Q: How does an antibody grip a site where charged arginines lie among nonpolar side chains and loop backbone? The target is a cache domain-containing protein from Acetobacteraceae.

Target sequence: MSRRLCLPALLLWGALASGAAAQEVGGAGQRAETERFLRDAVSYIDQVGPEQAFAAFNDPQGRFIVGERYVFCNRINGTVLAHGFNPALLGRNLASLRDARGKPFAAALIRIAVTEGQGWLSYEWFNPATRQTEVKDTLIIRVREDIVCGAGHYRR

Starting antibody Fv: VH: EVKLEESGAELVRPGASVTLSCAASGYILKNSDSHWVKQPPVGGLEWIGTLFSYDDYAAYNQNFKGRATLTADKSSSTAYMELRSLTSEDSAVYYCTREGLYRLGGMYDVALEYWGQGTSVTVSS VL: DIQMTQSPSSLSASLGGKVTITCQSSQDIDGFIGWYQHKPGKGPRLLIHYASKLQPDIPSRFSGSGSGRDYSFSISNLEPEDTATYYCLQTNNLLWTFGAGTKLELK

Structure prediction before any mutation:
Amino acid sequence: MSRRLCLPALLLWGALASGAAAQEVGGAGQRAETERFLRDAVSYIDQVGPEQAFAAFNDPQGRFIVGERYVFCNRINGTVLAHGFNPALLGRNLASLRDARGKPFAAALIRIAVTEGQGWLSYEWFNPATRQTEVKDTLIIRVREDIVCGAGHYRR
Amino acid sequence: EVKLEESGAELVRPGASVTLSCAASGYILKNSDSHWVKQPPVGGLEWIGTLFSYDDYAAYNQNFKGRATLTADKSSSTAYMELRSLTSEDSAVYYCTREGLYRLGGMYDVALEYWGQGTSVTVSS
Amino acid sequence: DIQMTQSPSSLSASLGGKVTITCQSSQDIDGFIGWYQHKPGKGPRLLIHYASKLQPDIPSRFSGSGSGRDYSFSISNLEPEDTATYYCLQTNNLLWTFGAGTKLELK
Repeated sequence: MSRRLCLPALLLWGALASGAAAQEVGGAGQRAETERFLRDAVSYIDQVGPEQAFAAFNDPQGRFIVGERYVFCNRINGTVLAHGFNPALLGRNLASLRDARGKPFAAALIRIAVTEGQGWLSYEWFNPATRQTEVKDTLIIRVREDIVCGAGHYRR
Repeated sequence: EVKLEESGAELVRPGASVTLSCAASGYILKNSDSHWVKQPPVGGLEWIGTLFSYDDYAAYNQNFKGRATLTADKSSSTAYMELRSLTSEDSAVYYCTREGLYRLGGMYDVALEYWGQGTSVTVSS
Repeated sequence: DIQMTQSPSSLSASLGGKVTITCQSSQDIDGFIGWYQHKPGKGPRLLIHYASKLQPDIPSRFSGSGSGRDYSFSISNLEPEDTATYYCLQTNNLLWTFGAGTKLELK
């Protein structure tokens, strides 16, 4: 009967299961946090209107910049309306540009928002917190007929 | 060496459809997109559309939307353009082309670096 | 849609001379413009990308400049093989637009 107590084996199994759960939570946790962050920004657009919301998103000292997280918005034609980290992008169009792997990140994000209403895309982008180009997972949402907004996180 | 080989000349009747093909051989940039360009006998070059290899989404010039369909077979590195409801105004040389990627800060710009020889399409009544 | 106005429609010039071709876009295109040479019986050839960046095998007598809505392309020290039609192409968005072209003939 003492062998059935296998408490050492159960503890080892429990530790392994805890470790696996921690890794799984890490990935799913980032997406959940990004979605909540973007949903809060979209709610703010509904409260104050796009013009005032974009001014808040563009504010480098604003509430919508948290570590490596920031909000961006584009017209469906690709024109940048808001970008929380890089004001040099405002008014520019990124639709023809590619990431380092050739991915048409801006065009693909816009397509996802227009055809699906929302969705995720992974691409390479500058991380303002580390100042390196890293893989970013971005959620994009269609917030108005001609406006899409997104936010992302950089993979750990 | 990169080479784009287009299908041969086409002689078709008004109202018909045609499908042009473009096979890539040699080194091709990973995830390159397919582009198509019209050269009419009178007038200048006209961009028809782009097929994005990432997700097979196609963007079309308004003049061709609804009449053109861009597709590709990635296993054979072959791009296709179907052009429907042909009229005499569709008589032209049609080019396939693939972009080159050029570093621009942390991103890449595109330009049409690789071109096929062109396919002549003649629409005759 | 972005319109591209290319001028002039044709040019006649002497060997060793210089020509300048312009493209004006209907809105700011941020330098996302390429210049192409097209000769009869051949596919177009990319000369310049991103307004001013010369392709590797293209001689330095070809040049491009401009910003915003106004772009120029020049060929100096003209040679017989420069007889061709030249096009600008804007690539600033999903819907690309060629200029109408400039036919260059050498005397």

A: It must complement both kinds of surface without burying unpaired charges. The structures and binding effects described here are plausible, but all are computed rather than measured. Numbering is sequential within each chain, and residues without a VH or VL label are the target's.

Q: What does VL D30V/F32I/N92R do?

A: VL Asp30 forms a salt bridge with Arg92, VL Phe32 rests against Leu97, and VL Asn92 grazes Asn93 and Ser96. The result is a large predicted loss, with no reliable pose. Removing an acid and adding a base near an arginine may contribute.

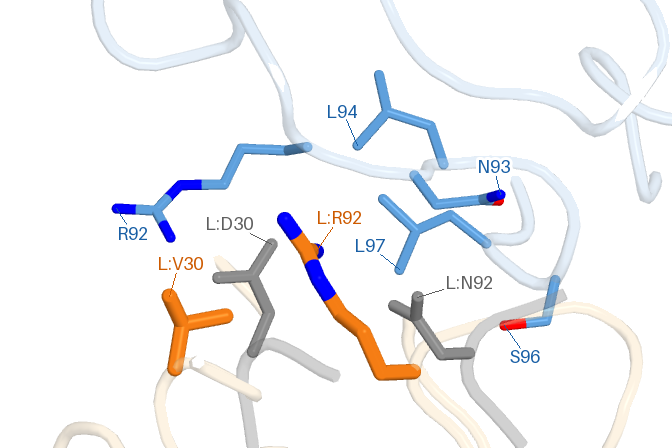
VL N92R and D30V near target Arg92, Asn93 and Ser96, with old side chains gray, new ones orange and target residues blue. Each close-up shows one of several predicted models, with close polar atoms joined by dashes; the text goes by what most predictions agree on, which may be fewer bonds.

Q: And VH Y108F with VL F32Y?

A: VH Tyr108 lies against Arg98, Asp99 and Ala100, hydrogen-bonding backbone to backbone with Arg98, while VL Phe32 covers Leu97. The modelled interface deteriorates sharply and its geometry becomes uncertain. Either the lost hydroxyl or the added one could be responsible.

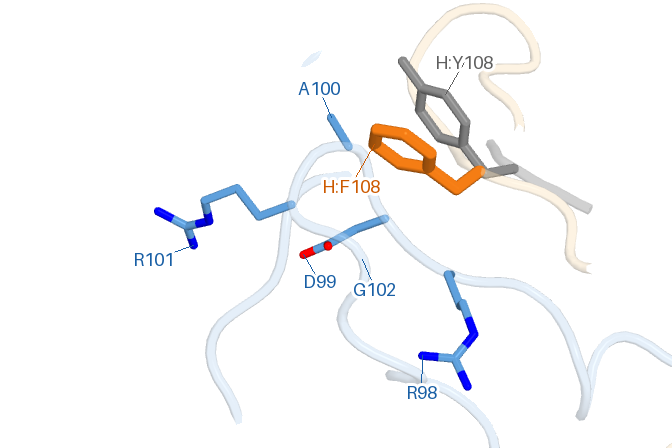
VH Y108F beside target Arg98, Asp99 and Ala100.

Q: What if VH Y108F comes with VL D30R/N93K?

A: Besides the tyrosine's loop contacts, this involves VL Asp30's salt bridge and VL Asn93's backbone hydrogen bond to Ser96. Predicted affinity is far lower, and no dependable pose emerges. Added positive charge may clash with the target's arginines.

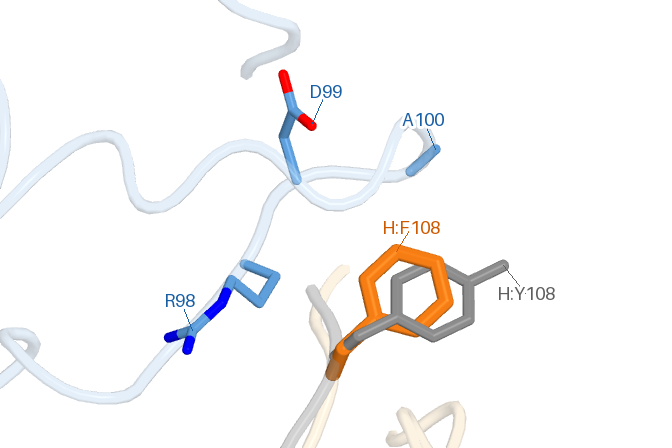
VH Y108F laid onto the earlier design's pose, near target Arg98, Asp99 and Ala100.

Q: How does VH Y108K/V110I fare?

A: Both original residues lean on Arg98. The pair is predicted to be severely damaging, and the new contacts cannot be assigned. Lysine is plausibly a poor substitute for a ring beside arginine, though its effect is not isolated.

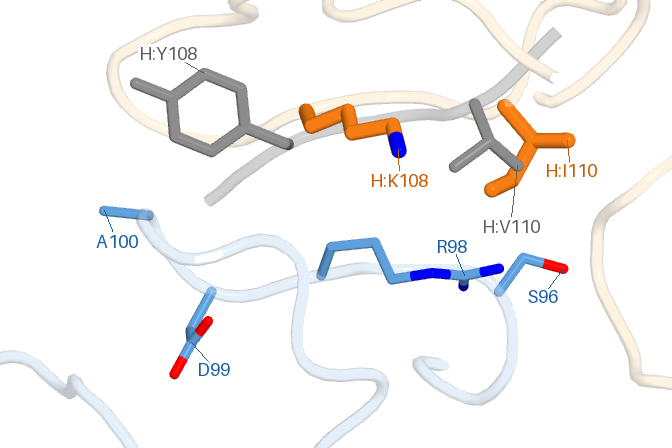
VH Y108K/V110I laid onto the earlier design's pose, near target Ser96, Arg98 and Ala100.

Q: What about VL F32D/W96Y?

A: VL Phe32 contacts Leu97, and VL Trp96 hydrogen-bonds to Ser96. There is a large predicted loss. The pose shifts, leaving VL Asp32 just brushing Ser96 and VL Tyr96 brushing Arg98, while VL Asp30 loses its packing against Arg92. A salt bridge from VH Glu99 to Arg98 and a backbone hydrogen bond from VL Asn92 to Ser96 appear, but apparently cannot compensate.

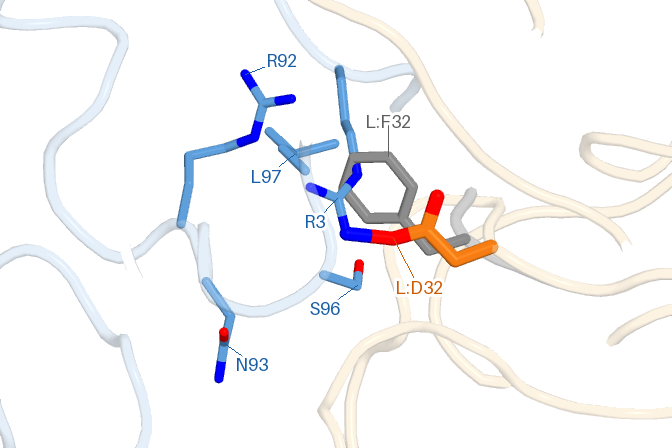
VL F32D near target Arg92, Ser96 and Leu97.

Q: And VH F52W/E99W?

A: VH Phe52 sits against Pro104, and VH Glu99 only skims Arg98. Predicted affinity is lower. In a different pose, VH Trp52 meets Lys103 and Pro104, and VH Trp99 meets Arg101 and Gly102. The bulkier rings may force a less favorable fit.

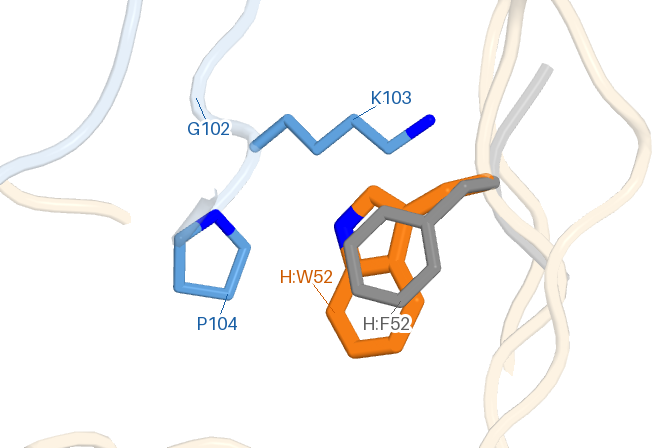
VH F52W near target Lys103 and Pro104, with the old binder laid onto the new pose.

Q: What happens with VL Y50R/N93K?

A: VL Tyr50 grazes Arg92, and the backbone of VL Asn93 bonds to Ser96. The pair is predicted to be neutral and is not kept. VL Arg50 brings like charge near Arg92, VL Lys93 scarcely reaches Asn77 and Asn93, and VL Leu94 leaves Ala95. A VH Glu99 salt bridge to Arg98 and VH Leu104 packing against Leu97 may offset those costs.

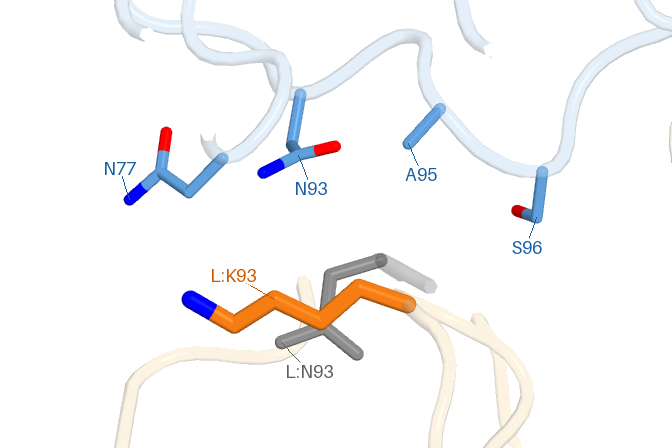
VL N93K near target Asn77, Asn93 and Ser96.

Q: How about VH D55Y with VL D30E?

A: Both aspartates form salt bridges, VH Asp55 with Arg111 and VL Asp30 with Arg92. This design is predicted to be strongly deleterious, with no trustworthy pose. Tyrosine cannot supply the missing charge, and glutamate's extra length might also matter.

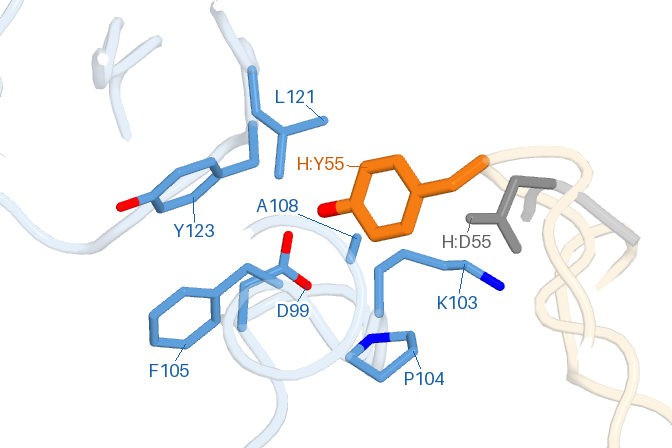
VH D55Y with target Lys103, Pro104, Ala108 and Leu121.

Q: What does VH N31T/D109L do?

A: VH Asn31 has no steady contact, and VH Asp109 only brushes Leu97. The modelled interface improves, so this replaces the start as the working design. VH Thr31 settles against Gly102, VH Leu109 grazes Ser96 and Leu97, and VH Glu99 gains a salt bridge to Arg98, although VH Tyr108 loses packing with Arg98 and Asp99. The new contacts may help, as may removing a charge beside nonpolar Leu97.

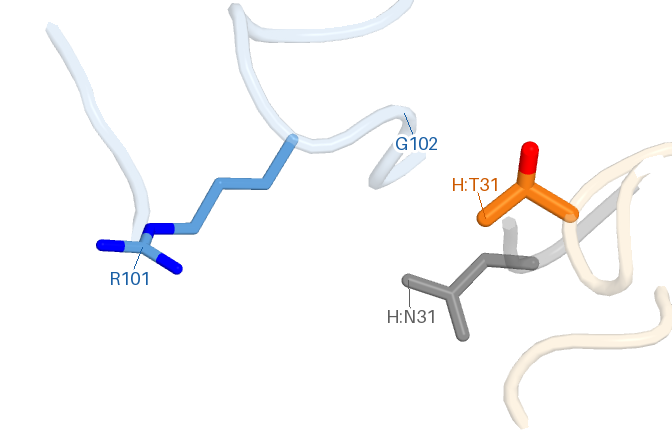
VH N31T beside target Arg101 and Gly102.

Q: From there, what about VH M107Y with VL D30R?

A: VH Met107 nestles among Leu97, Phe105 and Trp125, while VL Asp30 pairs with Arg92. Predicted affinity is much lower. VH Tyr107 retains only Trp125. VL Arg30 hydrogen-bonds to the backbone of Asn93 but presses against positively charged Arg92. Poorer nonpolar fit and repulsion probably both contribute.

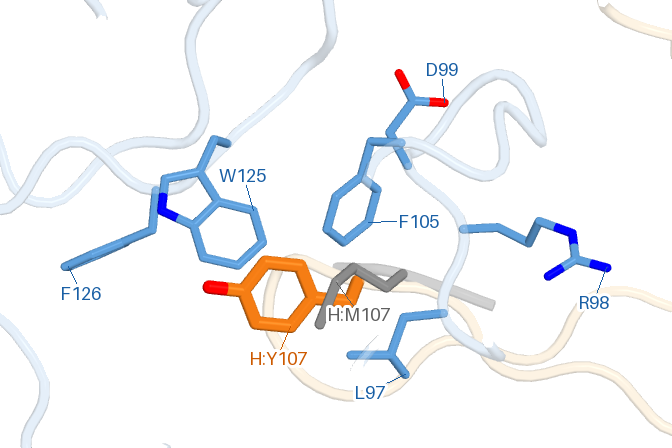
VH M107Y among target Leu97, Phe105 and Trp125.

Q: And VH Y57L with VL N92D?

A: VH Tyr57 lies along Arg111, and VL Asn92 lightly touches Asn93, Ala95 and Ser96. The modelled interface deteriorates greatly. VH Leu57 still meets Arg111 and VL Asp92 contacts Asn93, while VH Tyr108 regains Asp99. However, VH Tyr54 loses Leu121 and VH Asp55 loses its packing against Arg111. That VH loop may loosen, but the contacts hardly explain so large an effect.

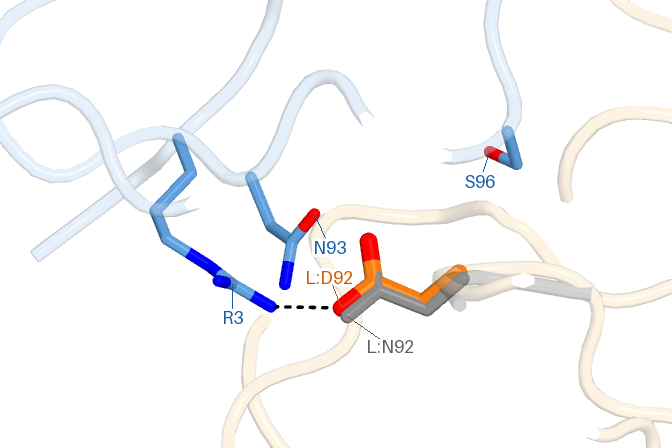
VL N92D near target Asn93 and Ser96, with the old binder laid onto the new pose.

Q: What comes of VH Y108D with VL F32L?

A: VH Tyr108 has its backbone bond to Arg98 and touches Ala100, while VL Phe32 covers Leu97. A large predicted loss follows, with no reliable placement of the antibody. Every design replacing VH Tyr108 so far behaves this way, suggesting that its side chain matters, although it never changes alone.

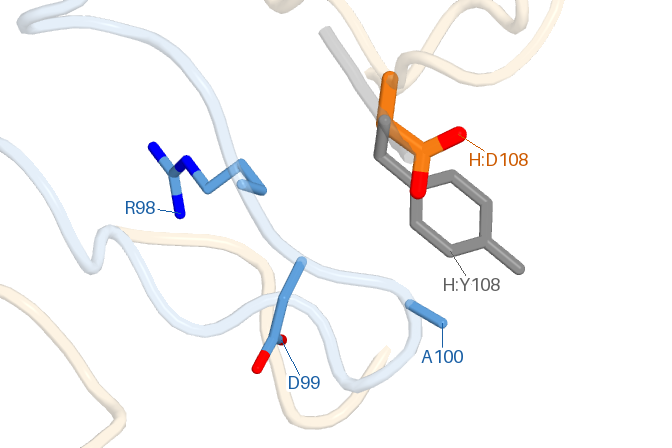
VH Y108D beside target Arg98, Asp99 and Ala100.

Q: What about VL D28N/F32L/L95I?

A: Of the original residues, only VL Phe32 has a steady contact, with Leu97. The combination is predicted to be beneficial and becomes the working design. VL Leu32 merely skims Asn93, and the other two still lack steady contacts, so the contacts do not explain the gain. Leucine is acceptable here, which points toward VH Y108D as the previous design's problem.

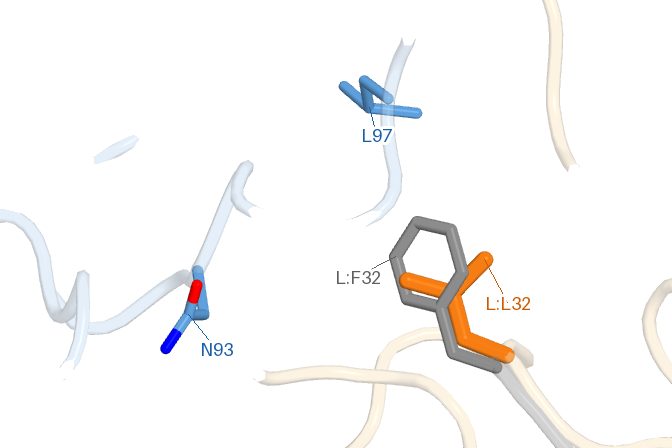
VL F32L near target Asn93 and Leu97.

Q: And VH D56S/L109S?

A: VH Asp56 has no steady contact, while VH Leu109 now rests against Leu97. There is a predicted gain, and both changes are kept. VH Ser56 remains without a steady partner and VH Ser109 only grazes Leu97, but VL Leu32 now packs against Leu97 and VL Leu94 against Ala107. A smaller residue at VH 109 may let VL settle closer, though either change could be responsible.

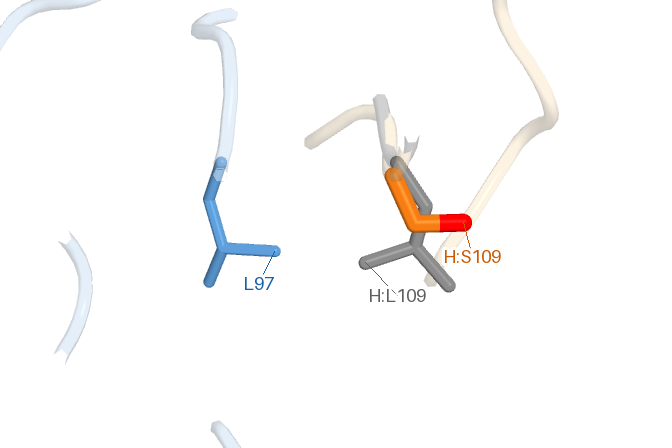
VH L109S beside target Leu97, with the old binder laid onto the new pose.

Q: Which design is best overall?

A: The one carrying VH N31T/D56S/D109S and VL D28N/F32L/L95I. It shows a large predicted gain over the start, and its interface is modelled with confidence.

Final sequences: VH: EVKLEESGAELVRPGASVTLSCAASGYILKTSDSHWVKQPPVGGLEWIGTLFSYDSYAAYNQNFKGRATLTADKSSSTAYMELRSLTSEDSAVYYCTREGLYRLGGMYSVALEYWGQGTSVTVSS VL: DIQMTQSPSSLSASLGGKVTITCQSSQNIDGLIGWYQHKPGKGPRLLIHYASKLQPDIPSRFSGSGSGRDYSFSISNLEPEDTATYYCLQTNNLIWTFGAGTKLELK

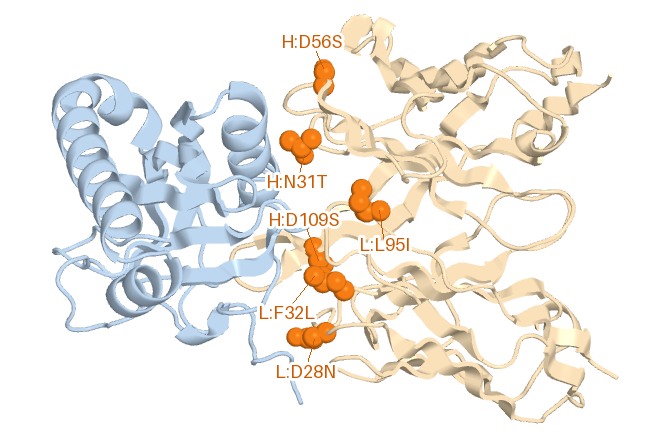
The final complex, with the target pale blue, the binder pale orange and side chains that differ from the start as orange spheres.

Q: What does this target want from a binder?

A: The predictions favor acids facing its arginines: VL Asp30 at Arg92, VH Asp33 and VH Glu99 at Arg98, and VH Asp55 at Arg111. They favor flexible, nonpolar VH Met107 among Leu97, Phe105 and Trp125, and aromatic rings at VH 52, 54 and 57 over Pro104, Ala108, Leu121 and Arg111. VH Tyr108 and VL Thr91 hold the target loop through backbone hydrogen bonds. Modest side chains complete the packing: VH Thr31 at Gly102, VH Val110 at Arg98, VL Leu32 at Leu97, and VL Leu94 at Ala95 and Ala107.

The predictions disfavor designs that replace VH Tyr108 or VH Tyr57, disturb the arginine-facing acids, or put bulkier rings at VH 52 or 107. Because the changes come in groups, each single-position preference remains an inference.